Substitutions in a nanobody against a Eubacteriales cytosolic protein

The target is a cytosolic protein from Eubacteriales, or possibly one domain of it: MTHSSVGDFTYNPKTGAVSKMKGGGHGQANIEFLEANGLEYNIVKVYDNGVRIGNIPDHKVKAKRTGTNQSWFPESWSESDIAKAGAYIGNLLENVNAADGVTVFGNYNGVRVGVIRTNGRISTIFPDAASQP

The starting nanobody, numbered sequentially and not by an antibody scheme: DVQLVESGGGLVQPGGSLRLSCAASGFISSLRVMGWFRQAPGKEREFIGAIIVRYGVTFYAVSVKGRFTISRDNSKNTLYLQMNSLRPEDTAVYYCAATTGRRIRSAEDITYWGQGTLVTVSS

Backbone model:
Amino acid sequence: MTHSSVGDFTYNPKTGAVSKMKGGGHGQANIEFLEANGLEYNIVKVYDNGVRIGNIPDHKVKAKRTGTNQSWFPESWSESDIAKAGAYIGNLLENVNAADGVTVFGNYNGVRVGVIRTNGRISTIFPDAASQP
Amino acid sequence: DVQLVESGGGLVQPGGSLRLSCAASGFISSLRVMGWFRQAPGKEREFIGAIIVRYGVTFYAVSVKGRFTISRDNSKNTLYLQMNSLRPEDTAVYYCAATTGRRIRSAEDITYWGQGTLVTVSS
């Protein structure tokens, strides 16, 4: 389970039940985890390339609870596809020296992908919610 | 249709370990989520944990988290429950469960049940 694919969650300390989403969660595995645990998600728009954008009402981040600030890679993308996209985009010559926390972008297999480093390592890989080809 | 057959139950001392297996057969390509429930005498079936079949993502009830591990061998269509640090309160009939639906939060979400296998944790 990875940050960018399944995402991160909080848990009810008394019951152990999944409570809120913390972040990440840009793969189809996130949607299936949300469904399995009874958390709501709303897909507001599907781009022609299959990228989905929307929201998760039970998200810890207020901006992700409504609107279109959550993005998901096309349903067909595996966790491996997401990882490969991140590695490709993050290691492009123009991106490889980006500072921690800086979002860099590129295209991989028809998807506009954002990549963020933390502690010098690729930490967040997501499809651009604002623009797709 | 789907058949689930559990095995590996038995008597174990407190602090011990036991591994349960669940062999799945039939139209298993329809299964989305698999997991384990247990039923202690006089109690309702209790969710233990589950795995999302396509992605291998697992999650657990608080009562077993850190002690029990779910895994699946896709080539053998077998679901496992590795139980460590067993306690007398883990004594129950353990059921393999699977669903073609999208949730596995309670017994009502389950499409297919196994017959159950008894685990007794006692001195």
């Amino acid at each position: 389970m990875t940050h960018s694919s399944v995402g991160d969650f909080t848990y009810n300390p008394k019951t152990g039940a999944v409570s809120k989403m913390k972040g990440g969660g840009h793969g189809q595995a996130n949607i299936e985890f949300l469904e399995a645990n009874g958390l709501e998600y709303n897909i507001v728009k599907v781009y022609d390339n299959g990228v989905r954008i929307g929201n998760i009402p039970d998200h810890k981040v207020k901006a992700k609870r409504t609107g279109t600030n959550q993005s998901w890679f096309p349903e067909s993308w595996s966790e491996s596809d997401i990882a490969k996209a991140g590695a490709y985009i993050g290691n492009l010559l123009e991106n490889v020296n980006a500072a921690d926390g800086v979002t860099v972008f590129g295209n991989y297999n028809g998807v506009r992908v954002g990549v963020i480093r933390t502690n010098g390592r690729i930490s967040t890989i997501f499809p651009d919610a604002a623009s797709q080809p | 249709d789907v058949q689930l057959v559990e095995s590996g139950g038995g008597l174990v001392q407190p602090g011990g370990s036991l591994r349960l297996s669940c062999a799945a057969s039939g139209f298993i390509s329809s299964l989305r989520v698999m997991g384990w429930f247990r039923q202690a005498p006089g109690k309702e079936r209790e969710f233990i944990g589950a795995i999302i079949v396509r992605y291998g993502v697992t999650f657990y009830a608080v009562s077993v988290k850190g002690r029990f591990t779910i895994s699946r061998d896709n080539s053998k269509n077998t679901l496992y429950l590795q139980m460590n640090s067993l306690r007398p309160e883990d004594t129950a009939v353990y059921y393999c469960a699977a669903t073609t639906g999208r949730r596995i939060r309670s017994a009502e979400d389950i499409t297919y049940w196994g017959q159950g296998t008894l685990v007794t944790v006692s001195s």

All structures and effects on binding described here are computed estimates, untested by experiment.

Step 1. I52N and F59Q change two CDR2 residues of the starting design, our first incumbent: I52 rests against target E32 and F33, and F59 against target F33, A36 and N37. Together they make predicted binding far weaker, and both are discarded. The variant has no reliable pose. Polar amides probably cover target F33 poorly, though neither substitution can be blamed individually.

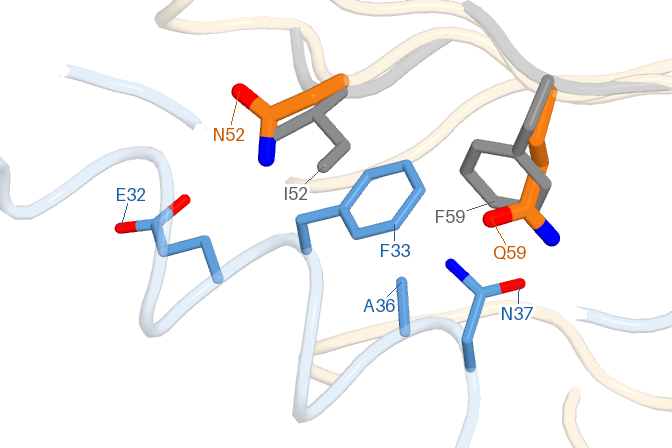
I52N and F59Q overlaid on the earlier pose, with old side chains gray, new ones orange, and target E32, F33, A36 and N37 blue. In every panel, a dashed line is a polar contact in that particular model; the text counts only contacts that most of the models share.

Step 2. R54Y replaces a CDR2 arginine that forms a salt bridge with target E32. With it, the binder's modeled hold loosens greatly, so R54 stays. No dependable pose emerges, perhaps because a neutral, rigid ring cannot complement the nearby glutamates as a flexible cation can.

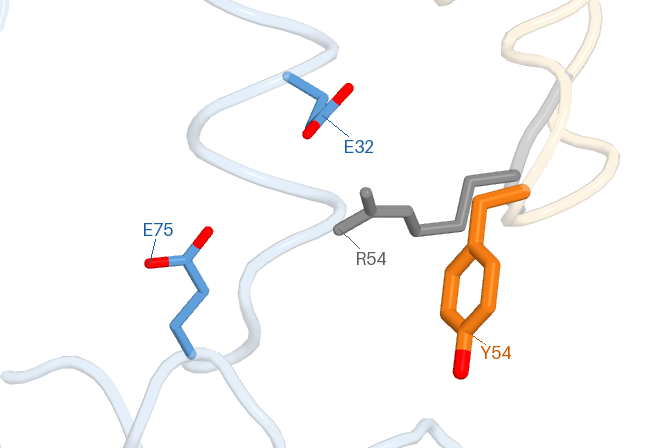
R54Y beside target E32 and E75.

Step 3. F59H alters the ring lying against target F33, A36 and N37, while R102K alters a CDR3 residue that leans on target E35, pairs with its charge and shares a backbone hydrogen bond with target A36. There is reason to expect much weaker binding, and the pair is dropped. The binder cannot be placed with confidence, and this step alone cannot separate the two effects.

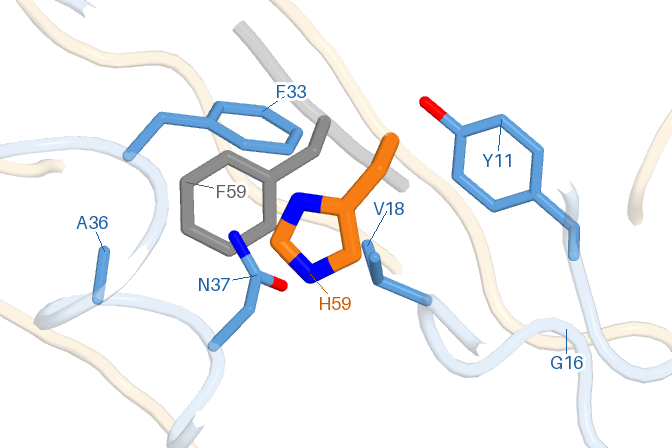
F59H among target Y11, G16, V18, F33, A36 and N37.

Step 4. R105Y replaces a CDR3 arginine lying along target N37 and G38. It makes computed binding far weaker, and the incumbent stands. With no trustworthy pose to inspect, we can only infer that this spot prefers a flexible or positive side chain to a broad ring.

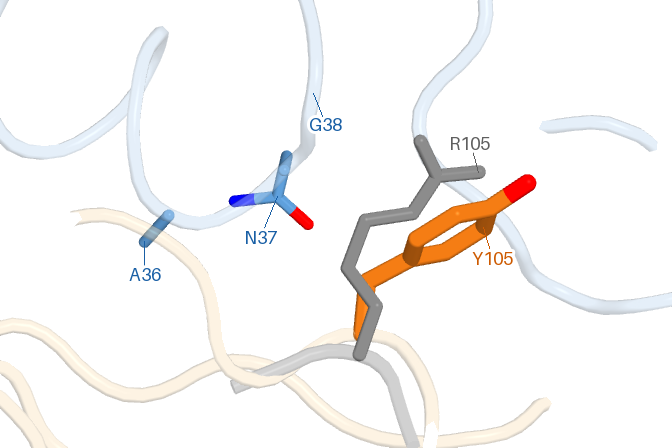
R105Y near target A36, N37 and G38.

Step 5. R102K now comes alone, at the arginine that engages target E35 and A36. The predicted hold tightens, and this variant becomes the incumbent. Lysine preserves the packing, salt bridge and backbone hydrogen bond, so the contacts do not explain the gain. The comparison does implicate F59H in step 3, where the smaller, more polar histidine probably suits the patch around target F33 poorly.

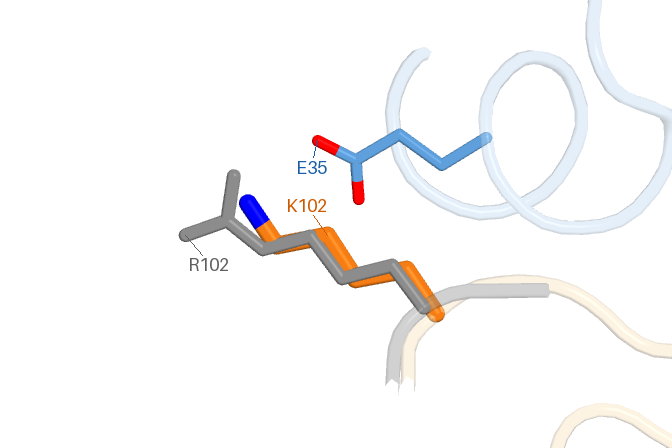
R102K beside target E35.

Step 6. R32Y changes a CDR1 arginine that, in the new incumbent, forms salt bridges with target E32 and E35. Binding is expected to be much weaker, so the arginine is retained. Tyrosine makes no lasting contact with the target. Either the lost charge or the added ring could be responsible.

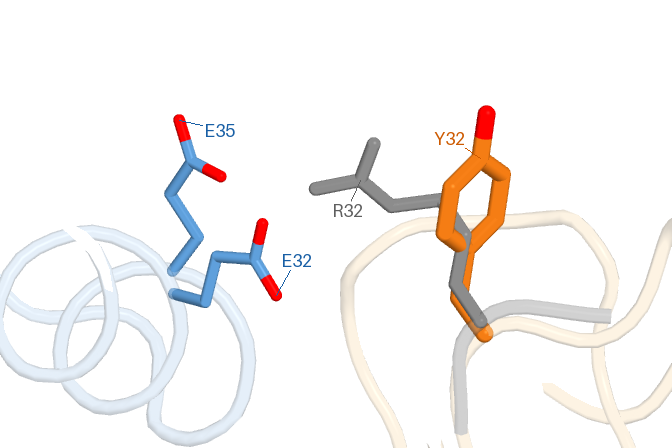
R32Y near target E32 and E35.

Step 7. I52Y and R105Y replace the isoleucine against target E32 and F33, and the arginine that now touches target N37 and hydrogen-bonds to its backbone. They make predicted binding far weaker, and neither is kept. No convincing pose is found. R105Y was already damaging alone, so we learn little about I52Y.

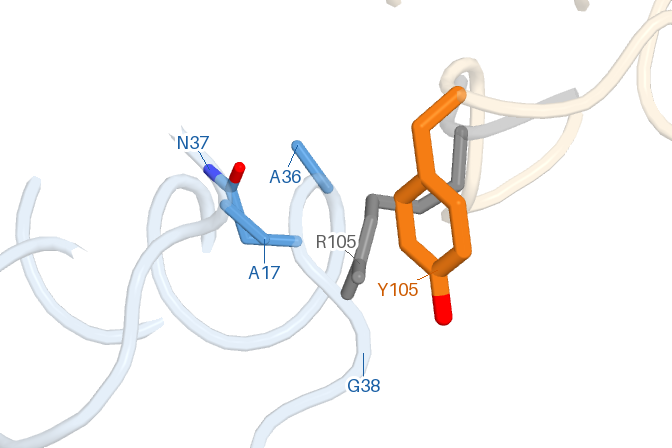
R105Y overlaid on the earlier pose, with target A17, A36, N37 and G38.

Step 8. A107P changes a CDR3 residue with no persistent target contact. With it, the modeled hold loosens, and alanine stays. Proline makes no steady contact either, but binder R105 loses its packing against target N37. Proline restricts the backbone and may reshape the loop, which would let it affect the interface indirectly.

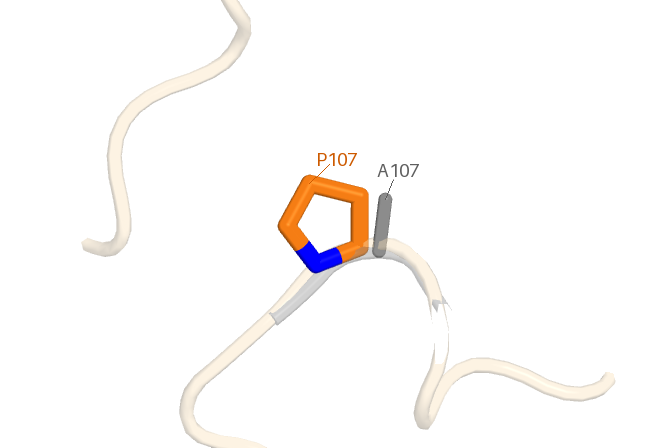
A107P, with no target residue close enough to draw.

Step 9. K102N replaces the lysine paired with target E35 and bonded through its backbone to target A36. There is reason to expect far weaker binding, so K102 remains. The variant lacks a reliable pose. Since both arginine and lysine form the salt bridge, asparagine probably lacks the necessary reach and charge.

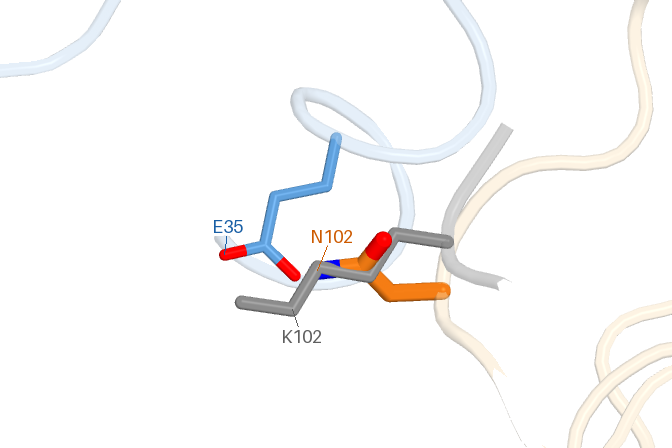
K102N beside target E35.

Step 10. R32G removes the binder side chain that bridges to target E32 and E35. It leaves predicted binding about the same, and the incumbent keeps its place. Glycine has no stable target contact, so those salt bridges appear dispensable. The penalty in step 6 therefore more likely comes from accommodating tyrosine than from losing the charge.

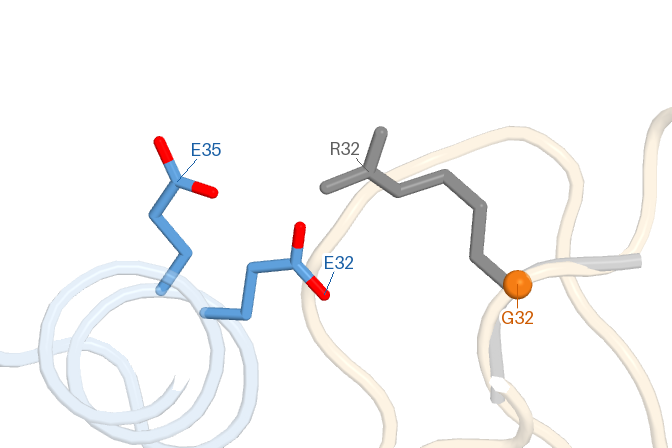
R32G near target E32 and E35.

Step 11. V57M lengthens a CDR2 side chain nestled against target V6 and F33. With it, the computed hold loosens, and valine is kept. Methionine retains both neighbors and reaches target A29, while binder I52 gains contact with target A36. The extra contacts do not account for the loss; one possibility is the cost of immobilizing a flexible chain where compact valine already fits.

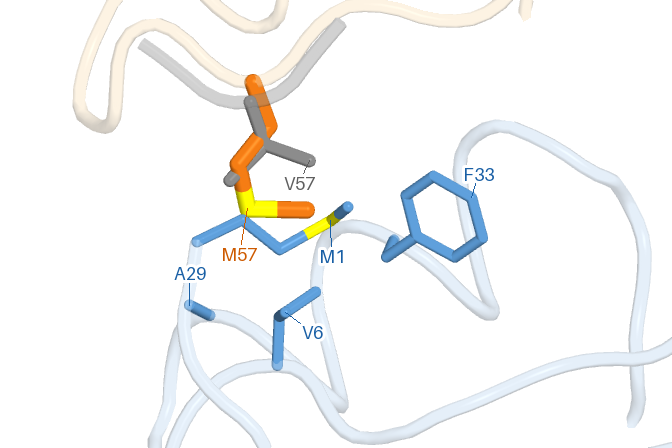
V57M among target M1, V6, A29 and F33.

Step 12. I104F changes a CDR3 residue whose backbone hydrogen-bonds to that of target A36. Binding is expected to be stronger, and F104 joins K102 in the incumbent. The same bond persists and no new contact appears to explain the result. The ring may help steady the loop, but that is conjecture.

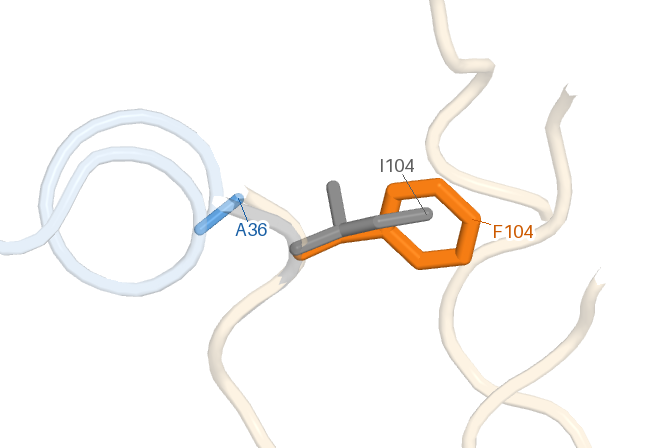
I104F beside target A36.

Step 13. R103Y replaces a CDR3 arginine resting on target G38. It makes modeled binding much weaker and is discarded. Tyrosine lies against target E35 instead. A bulky ring there might disturb the surroundings of the glutamate that pairs with binder K102.

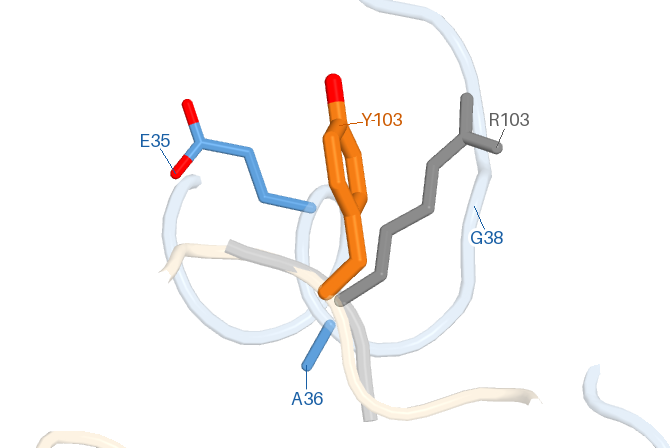
R103Y near target E35, A36 and G38.

Step 14. R32Y and F59D replace the arginine now paired with target E35 and the ring covering target F33, A36 and N37. With both, the predicted hold loosens sharply, and the incumbent stands. No credible pose results. R32Y was harmful alone, and burying aspartate against target F33 would plausibly add a penalty, although its share is unknown.

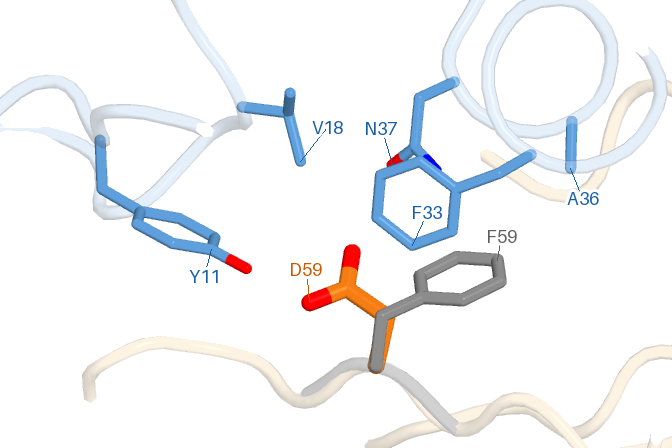
F59D overlaid on the earlier pose, with target Y11, V18, F33, A36 and N37.

Step 15. R105K exchanges the arginine touching target N37 for another cation. There is reason to expect binding that is neither appreciably stronger nor weaker, so R105 stays. Lysine maintains the contact. Set beside R105Y, this suggests that a long, flexible, positive side chain is sufficient here.

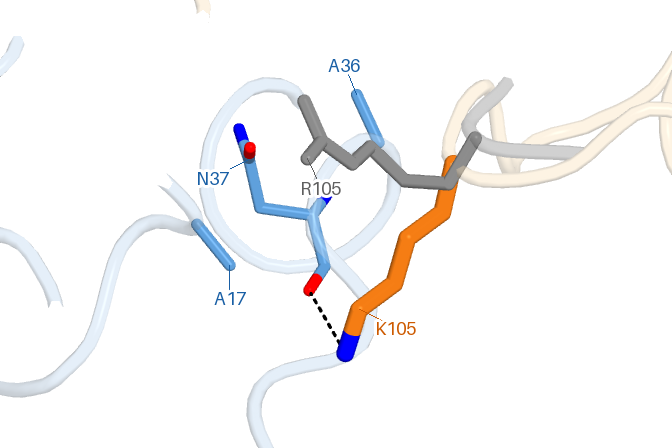
R105K near target A17, A36 and N37.

Step 16. Y55F removes the hydroxyl from a CDR2 ring lying against target Q28, A29 and E32, and R103A shortens the arginine on target G38. Together they make predicted binding stronger, and both enter the incumbent. F55 keeps its neighbors and adds target E79, while A103 only grazes target E35 and A36. Elsewhere, binder R54 gains a hydrogen bond to the backbone of target E75, and binder R105 regains contact with target G38. The smaller side chains may let both loops settle better, but neither substitution can be credited alone.

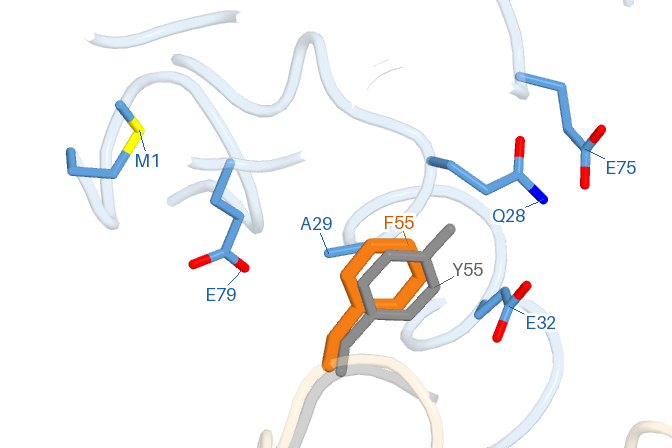
Y55F among target M1, Q28, A29, E32, E75 and E79.

The best design overall carries Y55F, R102K, R103A and I104F. It has a confidently modeled interface and is predicted to bind far more strongly than the starting nanobody.

Its sequence is: DVQLVESGGGLVQPGGSLRLSCAASGFISSLRVMGWFRQAPGKEREFIGAIIVRFGVTFYAVSVKGRFTISRDNSKNTLYLQMNSLRPEDTAVYYCAATTGKAFRSAEDITYWGQGTLVTVSS

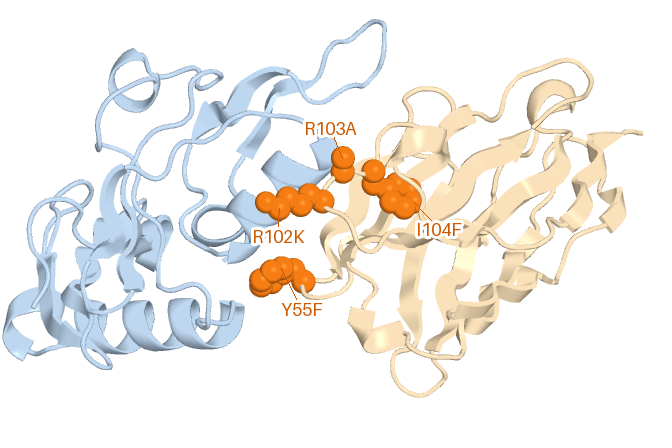
The final complex, with the target pale blue, the binder pale orange and the side chains that differ from the start as orange spheres.

The predictions favor a hydrophobic CDR2 face against the target's helical surface around F33. Binder I52, a compact V57 and an aromatic F59 surround that residue, F55 covers target Q28, A29, E32 and E79, and framework V62 rests on target T15 and G16. They also favor long, positive side chains at the target's glutamates: binder R54 ends up paired with target E75, having begun at E32, and lysine is preferred to arginine at binder position 102, opposite target E35.

In CDR3, the favored design bonds to target A36 through the backbones of K102 and F104. Binder position 105 accepts arginine or lysine, and position 103 accepts alanine, at least alongside F55. The salt bridge from binder R32 appears optional. The predictions argue against tyrosine at binder positions 32, 54, 103 and 105, polar replacements in the cluster around target F33, and, in the binder, asparagine at 102, methionine at 57 or proline at 107.